Researcher: I have two sequences here, a target and a nanobody against it. The target is a small auxin up regulated protein from the plant group Petrosaviidae, possibly just one domain of it.

Target: MGSRRGPSCKFESSETPKGYVPVLVVAGERSERFMLRVELFKHPFIVALLQRAAEEFGFQQRGVIRLPCDVEEFRRALLELS

Starting binder: QVQLVEYGGGSVQAGGYLRLSCVASGSTFSINSMGWYRQAPGKERELVASILRSGGSNYADSVKGRFTISRDNAKNTVYLQMNSLKPEDTAVYYCAASTKSPGYDIYWGQGTQVTVSS

Predicted complex (target, then binder):
Amino acid sequence: MGSRRGPSCKFESSETPKGYVPVLVVAGERSERFMLRVELFKHPFIVALLQRAAEEFGFQQRGVIRLPCDVEEFRRALLELS
Amino acid sequence: QVQLVEYGGGSVQAGGYLRLSCVASGSTFSINSMGWYRQAPGKERELVASILRSGGSNYADSVKGRFTISRDNAKNTVYLQMNSLKPEDTAVYYCAASTKSPGYDIYWGQGTQVTVSS
């Protein structure tokens, strides 16, 4: 009888697809999580946000990267970048 | 498969202005983002401004309000209007372009010198 493994364990697999990095897009009180292709982190639009993020949020080694951008603006940008 | 050529660099006095342009050629249909970077002597290269094909743009805080990025998609050209120039804007300016799936590549120009004297 395995007390460490329940049926729900198979539903807790990684939600991060291979080749993607989660980011949290934050503007004021709004935030939303997005999954970005790892290759996008060298693209000028994303580099611009990363540069601003370092100034606003500090350089942190936590798991989720924070990007300062309007959520709807970022959603539209992401469609163009894909 | 994308070639970028910068134009418009030069020397100006502080408070002056310059307009840079960058013409893309080759497989330009896949370009989704363009930008301007700069590198001053002894410093790391930094993003100055970026622009999407749709016109959505971002700026480094150090140039916000003074520089304007724009693009002419029909000419595959990106511009940087640089106003109220300061000596600390002195650098080599590089044009960059990124492509969408499946390549996800970034291409660079050779750079153009901007010198702002006090």
């Amino acid at each position: 009888m395995g007390s460490r493994r329940g049926p729900s364990c198979k539903f807790e697999s990684s939600e991060t697809p291979k080749g993607y990095v989660p980011v949290l897009v934050v503007a004021g009180e709004r935030s939303e999580r997005f999954m970005l292709r790892v290759e996008l982190f060298k693209h000028p639009f994303i580099v611009a946000l990363l540069q601003r993020a370092a100034e606003e949020f500090g350089f942190q080694q936590r798991g989720v990267i924070r990007l300062p951008c309007d959520v709807e603006e970022f959603r539209r940008a992401l469609l163009e970048l894909s | 498969q994308v070639q970028l050529v910068e134009y418009g660099g030069g020397s100006v006095q502080a408070g002056g202005y310059l307009r840079l342009s960058c013409v893309a050629s080759g497989s330009t249909f896949s370009i989704n983002s363009m930008g301007w970077y700069r590198q001053a002597p002894g410093k790391e290269r930094e993003l100055v401004a970026s622009i999407l094909r749709s016109g959505g743009s971002n700026y480094a805080d150090s140039v916000k309000g003074r520089f304007t990025i724009s693009r002419d998609n029909a000419k595959n050209t990106v511009y940087l209007q640089m106003n109220s120039l300061k000596p600390e804007d002195t650098a080599v300016y590089y044009c960059a372009a990124s492509t969408k799936s499946p390549g996800y590549d970034i291409y660079w120009g050779q750079g153009t010198q901007v010198t702002v004297s006090s």

Where does the nanobody sit?

Modeller: These structures and binding outcomes all come from computer prediction; nobody has measured them at the bench. Residues are numbered sequentially along each chain. The modelled site on the target is mostly helical, with a strand residue, R37, and loop residues H43 and S82 at its edges. P44, F45, V47, A48 and L81 offer greasy surface, while E39, E55 and E80 bring negative charge and R52 positive charge. On the binder, CDR1 lies near F45 and L81, CDR2 runs from A48 across to E80, and CDR3 covers R37 to H43. The starting design is the first baseline.

Researcher: Let's begin in CDR2. Can you tell me whether binding gets worse or better with the S50->L mutant?

Modeller: Worse, most likely, and by a large margin. In the baseline, the binder's S50 is a small side chain resting against the target's P44. With leucine there, the prediction no longer settles on a reliable placement, so no new contacts can be read. Leucine is greasy, as proline is, but it is also much bulkier than serine, and lack of room is a plausible reason. The baseline stays as it is.

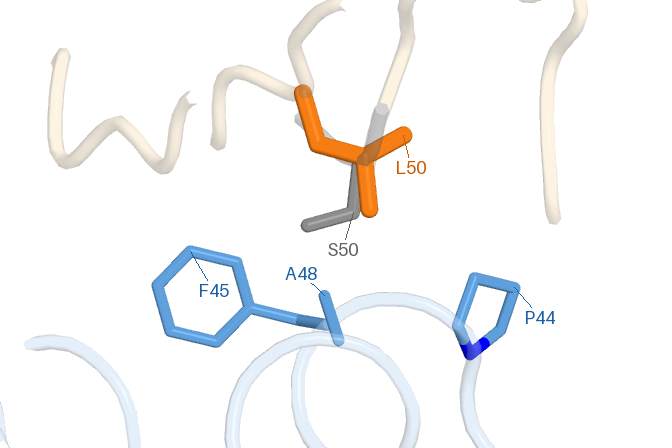
Close-up of S50->L, with the old side chain in gray, the new one in orange and the target's P44, F45 and A48 in blue. Only one of the repeated predictions is pictured each time, with dashes for its possible hydrogen bonds; the discussion ignores those that don't recur across predictions.

Researcher: What happens to binding in a mutant with two CDR2 substitutions, L52->E and N58->W?

Modeller: It likely goes down, by a lot. The baseline's L52 nestles among the target's F45, A77, E80 and L81, and N58 touches A48 and hydrogen-bonds to R52. The double mutant has no dependable pose. Glutamate would put a negative charge where leucine met greasy residues and the acidic E80, which probably hurts. Still, the two substitutions come together, so the share due to N58->W is unknown. The baseline is unchanged.

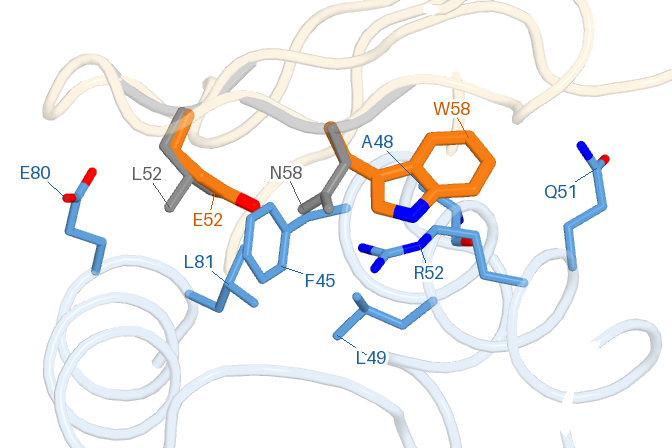
Close-up of L52->E and N58->W, laid onto the earlier design's pose, with the target's F45, A48, L49, Q51, R52, E80 and L81.

Researcher: Back to position 50, with a polar side chain this time. Would S50->N hurt the binder's grip on the target?

Modeller: Yes, it is predicted to weaken binding, again severely. The serine's contact with the target's P44 gives way to an interface the model can't place with confidence. Asparagine is polar like serine but larger, so size looks like a better explanation than greasiness for both failures here. The baseline keeps S50.

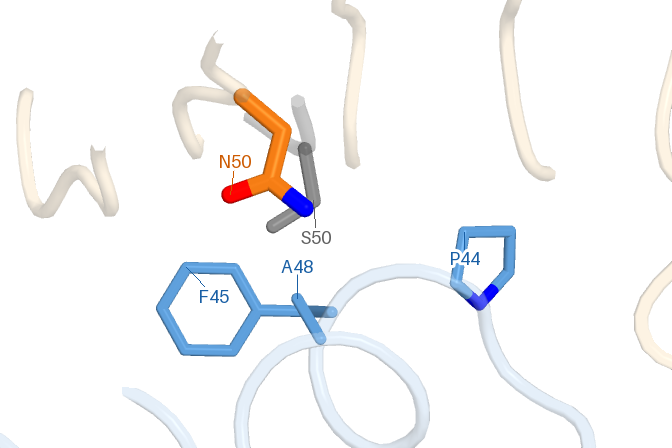
Close-up of S50->N, with the target's P44, F45 and A48.

Researcher: Now CDR3. If I introduce K100->G, what happens to binding?

Modeller: Binding is expected to stay put. K100 makes only glancing contact with the target's E80, L81 and S82, and glycine still grazes L81 and S82. Elsewhere, the binder's N32 gains a hydrogen bond to the backbone of E80, and the backbone hydrogen bond from Y104 moves from K42 to H43, which Y104 now also touches. A side chain that contributes so little probably costs little to remove. The substitution isn't carried forward.

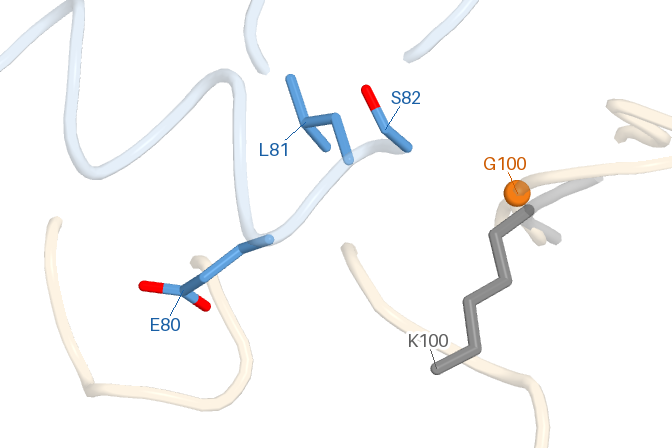
Close-up of K100->G, with the target's E80, L81 and S82.

Researcher: In CDR1, S33 hydrogen-bonds to the target's backbone at F45. With S33->D, does the binder become less sticky toward the target?

Modeller: No, it is predicted to become stickier, by a plain margin. D33 keeps that hydrogen bond to the F45 backbone and adds one to H43, along with close contact to H43, P44 and L81. The binder's N32 also picks up a hydrogen bond to the E80 backbone, while L52 loses its contact with E80. An acid beside a histidine, which can carry positive charge, is a sensible match. This mutant becomes the baseline, so D33 is carried forward.

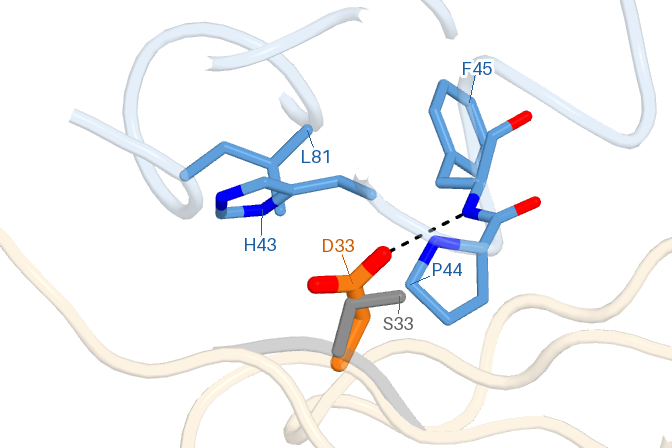
Close-up of S33->D, with the target's H43, P44, F45 and L81.

Researcher: On that new baseline, does binding get worse or better with S54->A and Y104->F together?

Modeller: Worse, most likely, by a plain margin. In CDR2, S54 holds the target's E80 through both its backbone and its side chain; alanine keeps only the backbone hydrogen bond. In CDR3, F104 retains the tyrosine's contacts with R37, E39 and L40 and its backbone hydrogen bond to K42, and adds contact with H43. The lost side-chain bond to E80 may matter, but the pair can't be separated. Both substitutions are dropped.

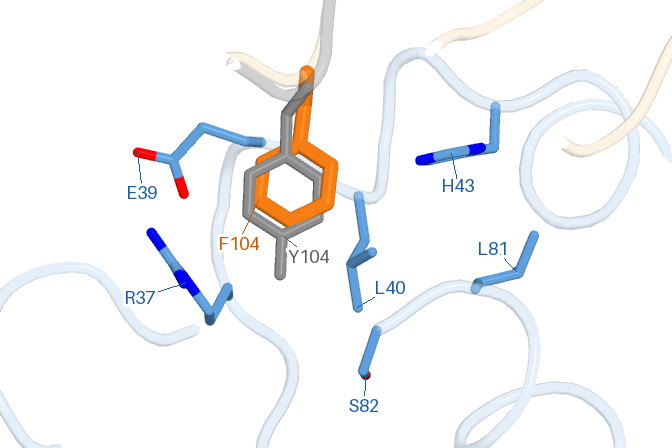
Close-up of Y104->F, with the target's R37, E39, L40, H43, L81 and S82.

Researcher: What happens to binding with S98->G and Y104->W, both in CDR3?

Modeller: It likely stays put. S98 hydrogen-bonds to the target's H43, whereas G98 only brushes H43 and P44. W104 still covers R37, E39 and L40, adds H43, and gains a hydrogen bond to the backbone of L81; its own backbone bond shifts from K42 to H43. D33 also reaches F45, but N32 loses its bond to the E80 backbone. Gains and losses may roughly cancel. The baseline remains the S33->D design.

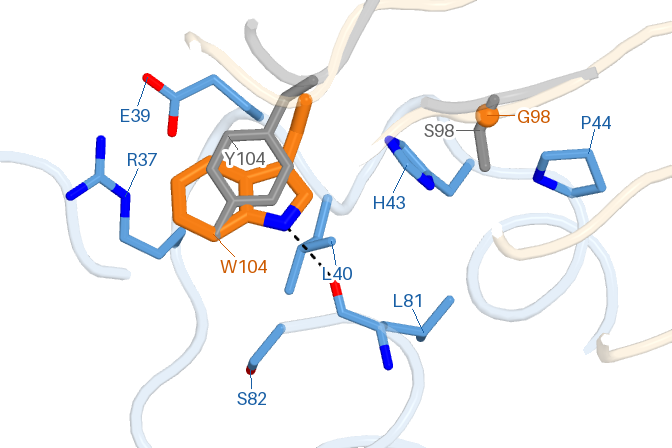
Close-up of S98->G and Y104->W, with the target's R37, E39, L40, H43, P44, L81 and S82.

Researcher: Would T99->V, next door, hurt the binder's grip?

Modeller: No, binding should hold steady according to the prediction. T99 only grazes the target's H43, and V99 has no lasting contact at all. Nearby, I106 gains a contact with P44. Position 99 sits at the margin of the interface, so trading a polar side chain for a greasy one probably has little to act on. The baseline doesn't change.

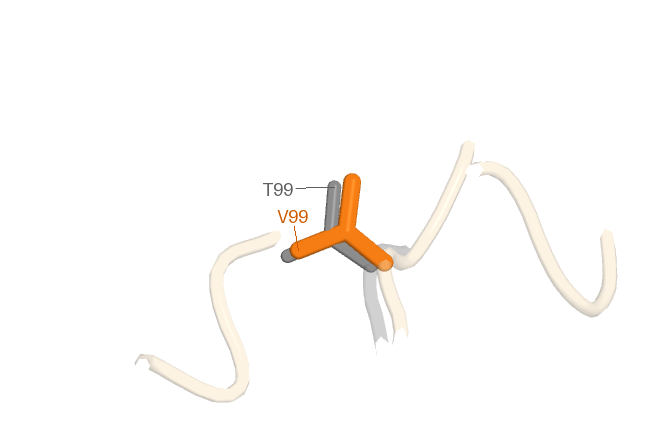
Close-up of T99->V, where no target residue is close enough to be drawn.

Researcher: Suppose I introduce S50->R in CDR2 and D105->W in CDR3. What happens to binding?

Modeller: Binding is predicted to decrease sharply. S50 rests on the target's P44, and D105 lightly touches K42; with both replaced, no trustworthy pose emerges. Arginine is far larger than serine, which fits the earlier losses with leucine and asparagine at position 50. What tryptophan does at 105 can't be told from this pair. Neither substitution is kept.

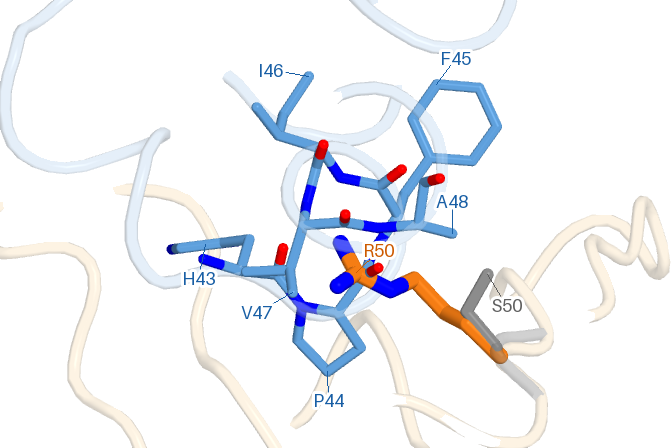
Close-up of S50->R, laid onto the earlier design's pose, with the target's H43, P44, F45, I46, V47 and A48.

Researcher: A gentler change at 105, then: R53->N with D105->E. Does the binder become less sticky toward the target?

Modeller: Yes, much less sticky, by prediction. R53 in CDR2 makes a backbone hydrogen bond to the target's E80, and D105 has its light touch on K42. The mutant's interface can't be placed reliably. Replacing arginine removes a positive charge near the acidic E80, which could contribute, but D105->E keeps its charge and may matter through its extra length. The pair leaves that open, and the baseline stands.

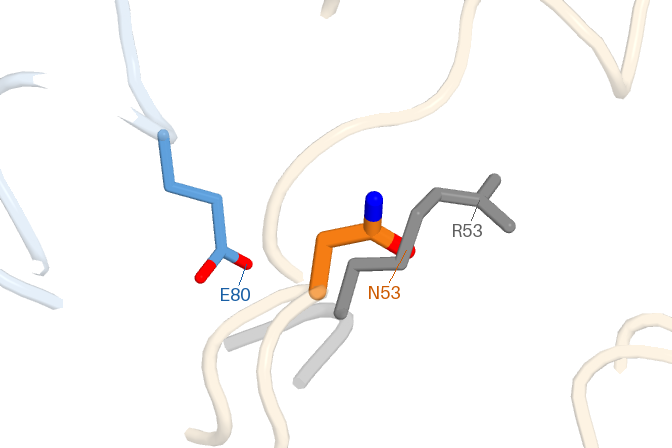
Close-up of R53->N, laid onto the earlier design's pose, with the target's E80.

Researcher: Does binding get worse or better with G35->N in CDR1 and Y104->R in CDR3?

Modeller: Worse, most likely, and by a wide margin. G35 sits lightly by the target's P44; Y104 lies against R37, E39 and L40 and has a backbone hydrogen bond to K42. No credible pose survives the double substitution. Arginine brings positive charge close to the target's R37 and K42, a likely source of repulsion, though E39 is there too. The pair alone can't say which change does the damage. The baseline holds.

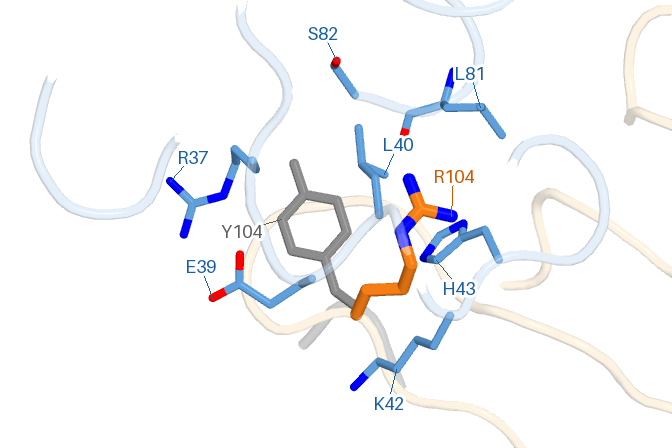
Close-up of Y104->R, laid onto the earlier design's pose, with the target's R37, E39, L40, K42, H43, L81 and S82.

Researcher: What happens to binding with N32->S in CDR1 and S98->G in CDR3?

Modeller: It likely goes up, by a plain margin. S32 keeps the contact with the target's L81 but loses N32's hydrogen bonds to the backbone of E80 and L81. G98 gives up the serine's hydrogen bond to H43 and just skims H43 and P44. In return, D33 also touches F45, L52 regains E80 while losing L81, and the Y104 backbone bonds to H43. These contacts don't clearly explain the improvement, and the two substitutions can't be credited separately. Both are carried forward alongside D33 in the new baseline.

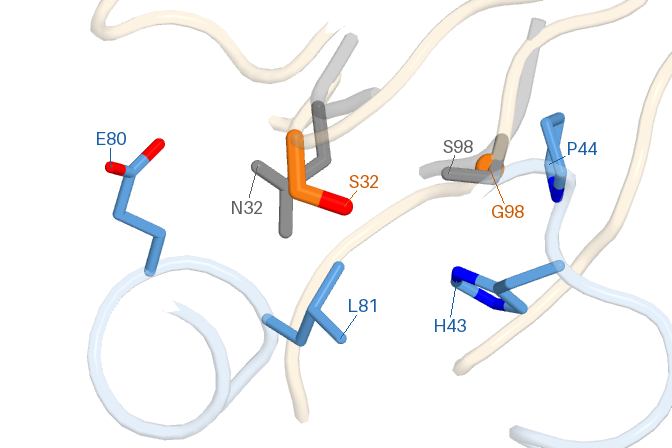
Close-up of N32->S and S98->G, with the target's H43, P44, E80 and L81.

Researcher: With that baseline, would G35->N on its own hurt the binder's grip?

Modeller: Yes, it is predicted to weaken binding greatly. N35 makes fuller contact with the target's P44 than glycine does, yet the whole pose shifts. D33 loses its contacts with H43 and P44, and S32 loses L81, while L52 gains L81, N58 gains F45 and Y104 gains H43. Glycine has no side chain, so asparagine's added bulk probably pushes the binder out of place. The baseline keeps G35.

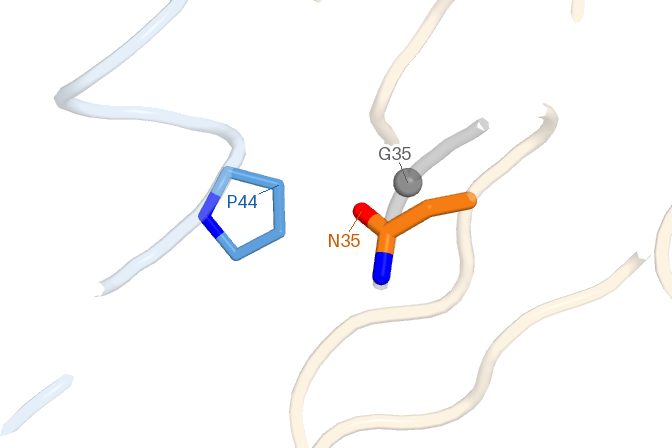
Close-up of G35->N, with the target's P44.

Researcher: If I introduce G35->W and N58->L, what happens to binding?

Modeller: Binding is predicted to decrease, again by a lot. W35 contacts the target's P44 and hydrogen-bonds to its backbone, but the binder adopts a different pose. L58 touches Q51, whereas N58 contacts A48 and hydrogen-bonds to R52. Tryptophan's bulk at 35 is a likely culprit, given the asparagine result; losing the polar partner for R52 may add to it. The baseline is unchanged.

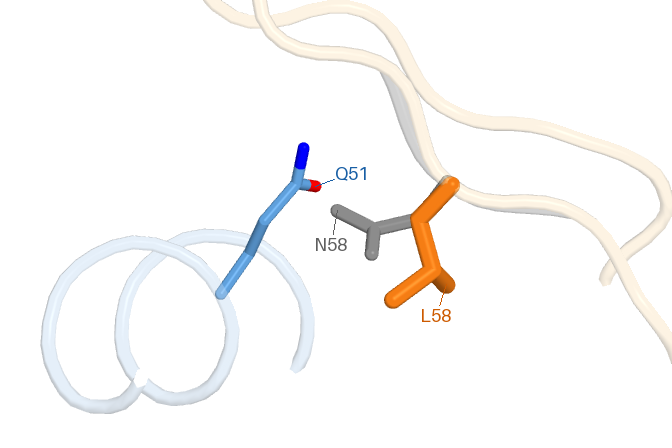
Close-up of N58->L, with the old binder laid onto the new pose and the target's Q51.

Researcher: With A96->L and Y104->D, both in CDR3, does the binder become less sticky?

Modeller: Yes, far less sticky, by prediction. A96 makes slight contact with the target's P44, and Y104 covers R37, E39 and L40 with a backbone bond to H43. The mutant gives no pose worth reading. Leucine adds bulk by P44, and aspartate brings negative charge near E39, so either could be at fault. Neither is carried forward.

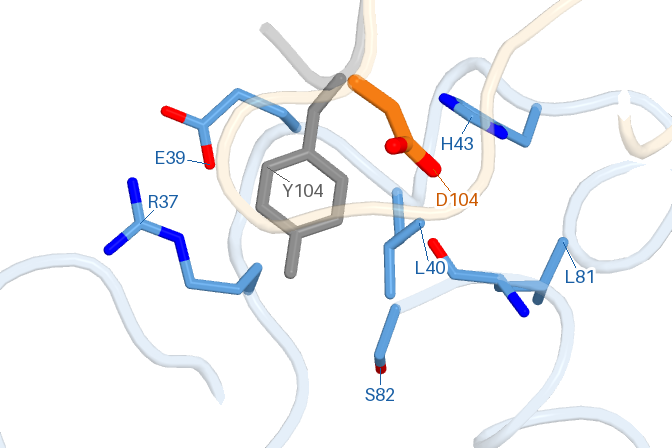
Close-up of Y104->D, laid onto the earlier design's pose, with the target's R37, E39, L40, H43, L81 and S82.

Researcher: Does binding get worse or better with S50->M and S101->L?

Modeller: Worse, most likely, by a large margin. S50 again loses its settled place on the target's P44, and S101, which only skims L81 and S82, is replaced as well. No firm pose results. Methionine is another side chain much larger than serine, in line with the other losses at 50, but the effect of S101->L is hidden. The baseline stays.

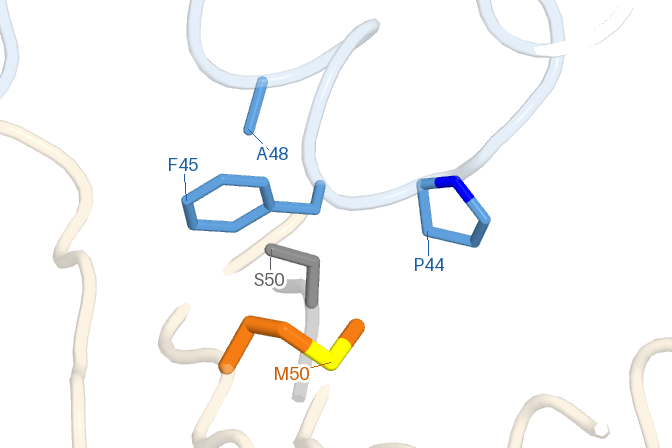
Close-up of S50->M, with the target's P44, F45 and A48.

Researcher: What happens to binding if Y104 loses its side chain altogether, as Y104->G?

Modeller: It likely stays put. The tyrosine's contacts with the target's R37, E39 and L40 vanish, and its backbone bond to H43 is replaced by one to E39. Those ring contacts look extensive, yet the prediction hardly depends on them; the contact list doesn't show what compensates. The substitution isn't adopted.

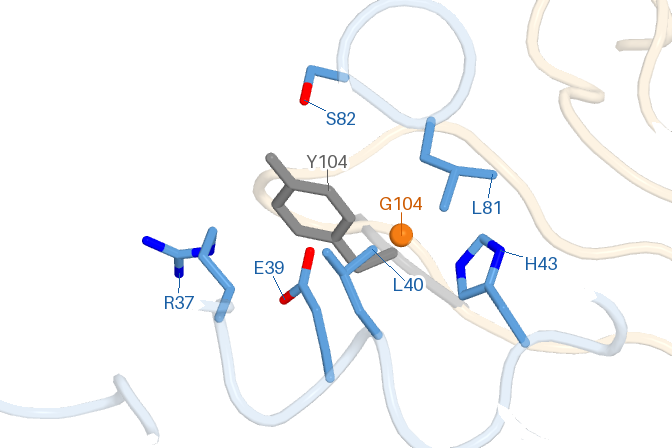
Close-up of Y104->G, with the target's R37, E39, L40, H43, L81 and S82.

Researcher: And S32->A with D33->P in CDR1: would that hurt the binder's grip?

Modeller: Yes, it is predicted to weaken binding severely. P33 still touches the target's H43, P44 and L81, but D33's hydrogen bonds to H43 and the F45 backbone are gone. A32 only grazes L81, and L52 loses E80. K100 gains L81, while S101 gains S82 and a backbone hydrogen bond to L81. Proline can't replace the acid's charge or hydrogen bonds, a likely reason for the drop, though S32->A is changed too. The baseline stands.

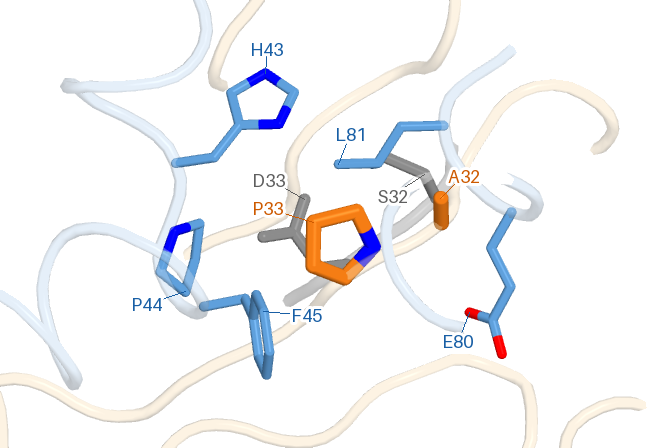
Close-up of S32->A and D33->P, with the target's H43, P44, F45, E80 and L81.

Researcher: So which design comes out best overall?

Modeller: The baseline carrying N32->S, S33->D and S98->G. It is predicted to be far better than the start, with a confidently modelled interface.

Final binder: QVQLVEYGGGSVQAGGYLRLSCVASGSTFSISDMGWYRQAPGKERELVASILRSGGSNYADSVKGRFTISRDNAKNTVYLQMNSLKPEDTAVYYCAAGTKSPGYDIYWGQGTQVTVSS

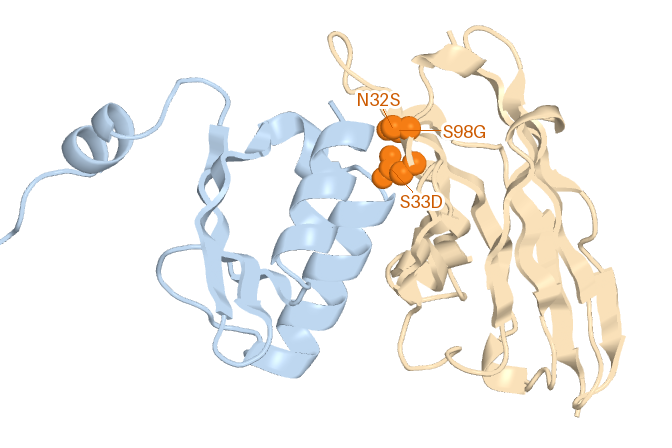
The whole final complex, with the target in pale blue, the binder in pale orange and the side chains that differ from the start as orange spheres.

Researcher: What does this target want from a binder, then?

Modeller: The predictions favor an acid at position 33, where D33 can hydrogen-bond to the target's H43 and the F45 backbone. They favor a small side chain at 50 against P44: leucine and asparagine each fail alone, and arginine and methionine fail in pairs. They favor glycine at 35, since asparagine alone is enough to spoil the pose.

Other lessons are softer. A greasy L52 suits F45 and A77, and S54 and N58 offer polar partners for E80 and R52, but these positions are only changed in pairs. The same goes for R53, A96, S101 and D105, so caution is sensible there. Serine at 32 and glycine at 98 are favored together, without showing which one helps.

Position 104 tolerates glycine, and tryptophan is neutral alongside S98->G; charged residues there appear only in failing pairs. Positions 99 and 100 seem forgiving, at least for the one change tried at each. Above all, the predictions favor keeping the close fit around P44 and avoiding bulk there, even when a larger side chain promises more contact.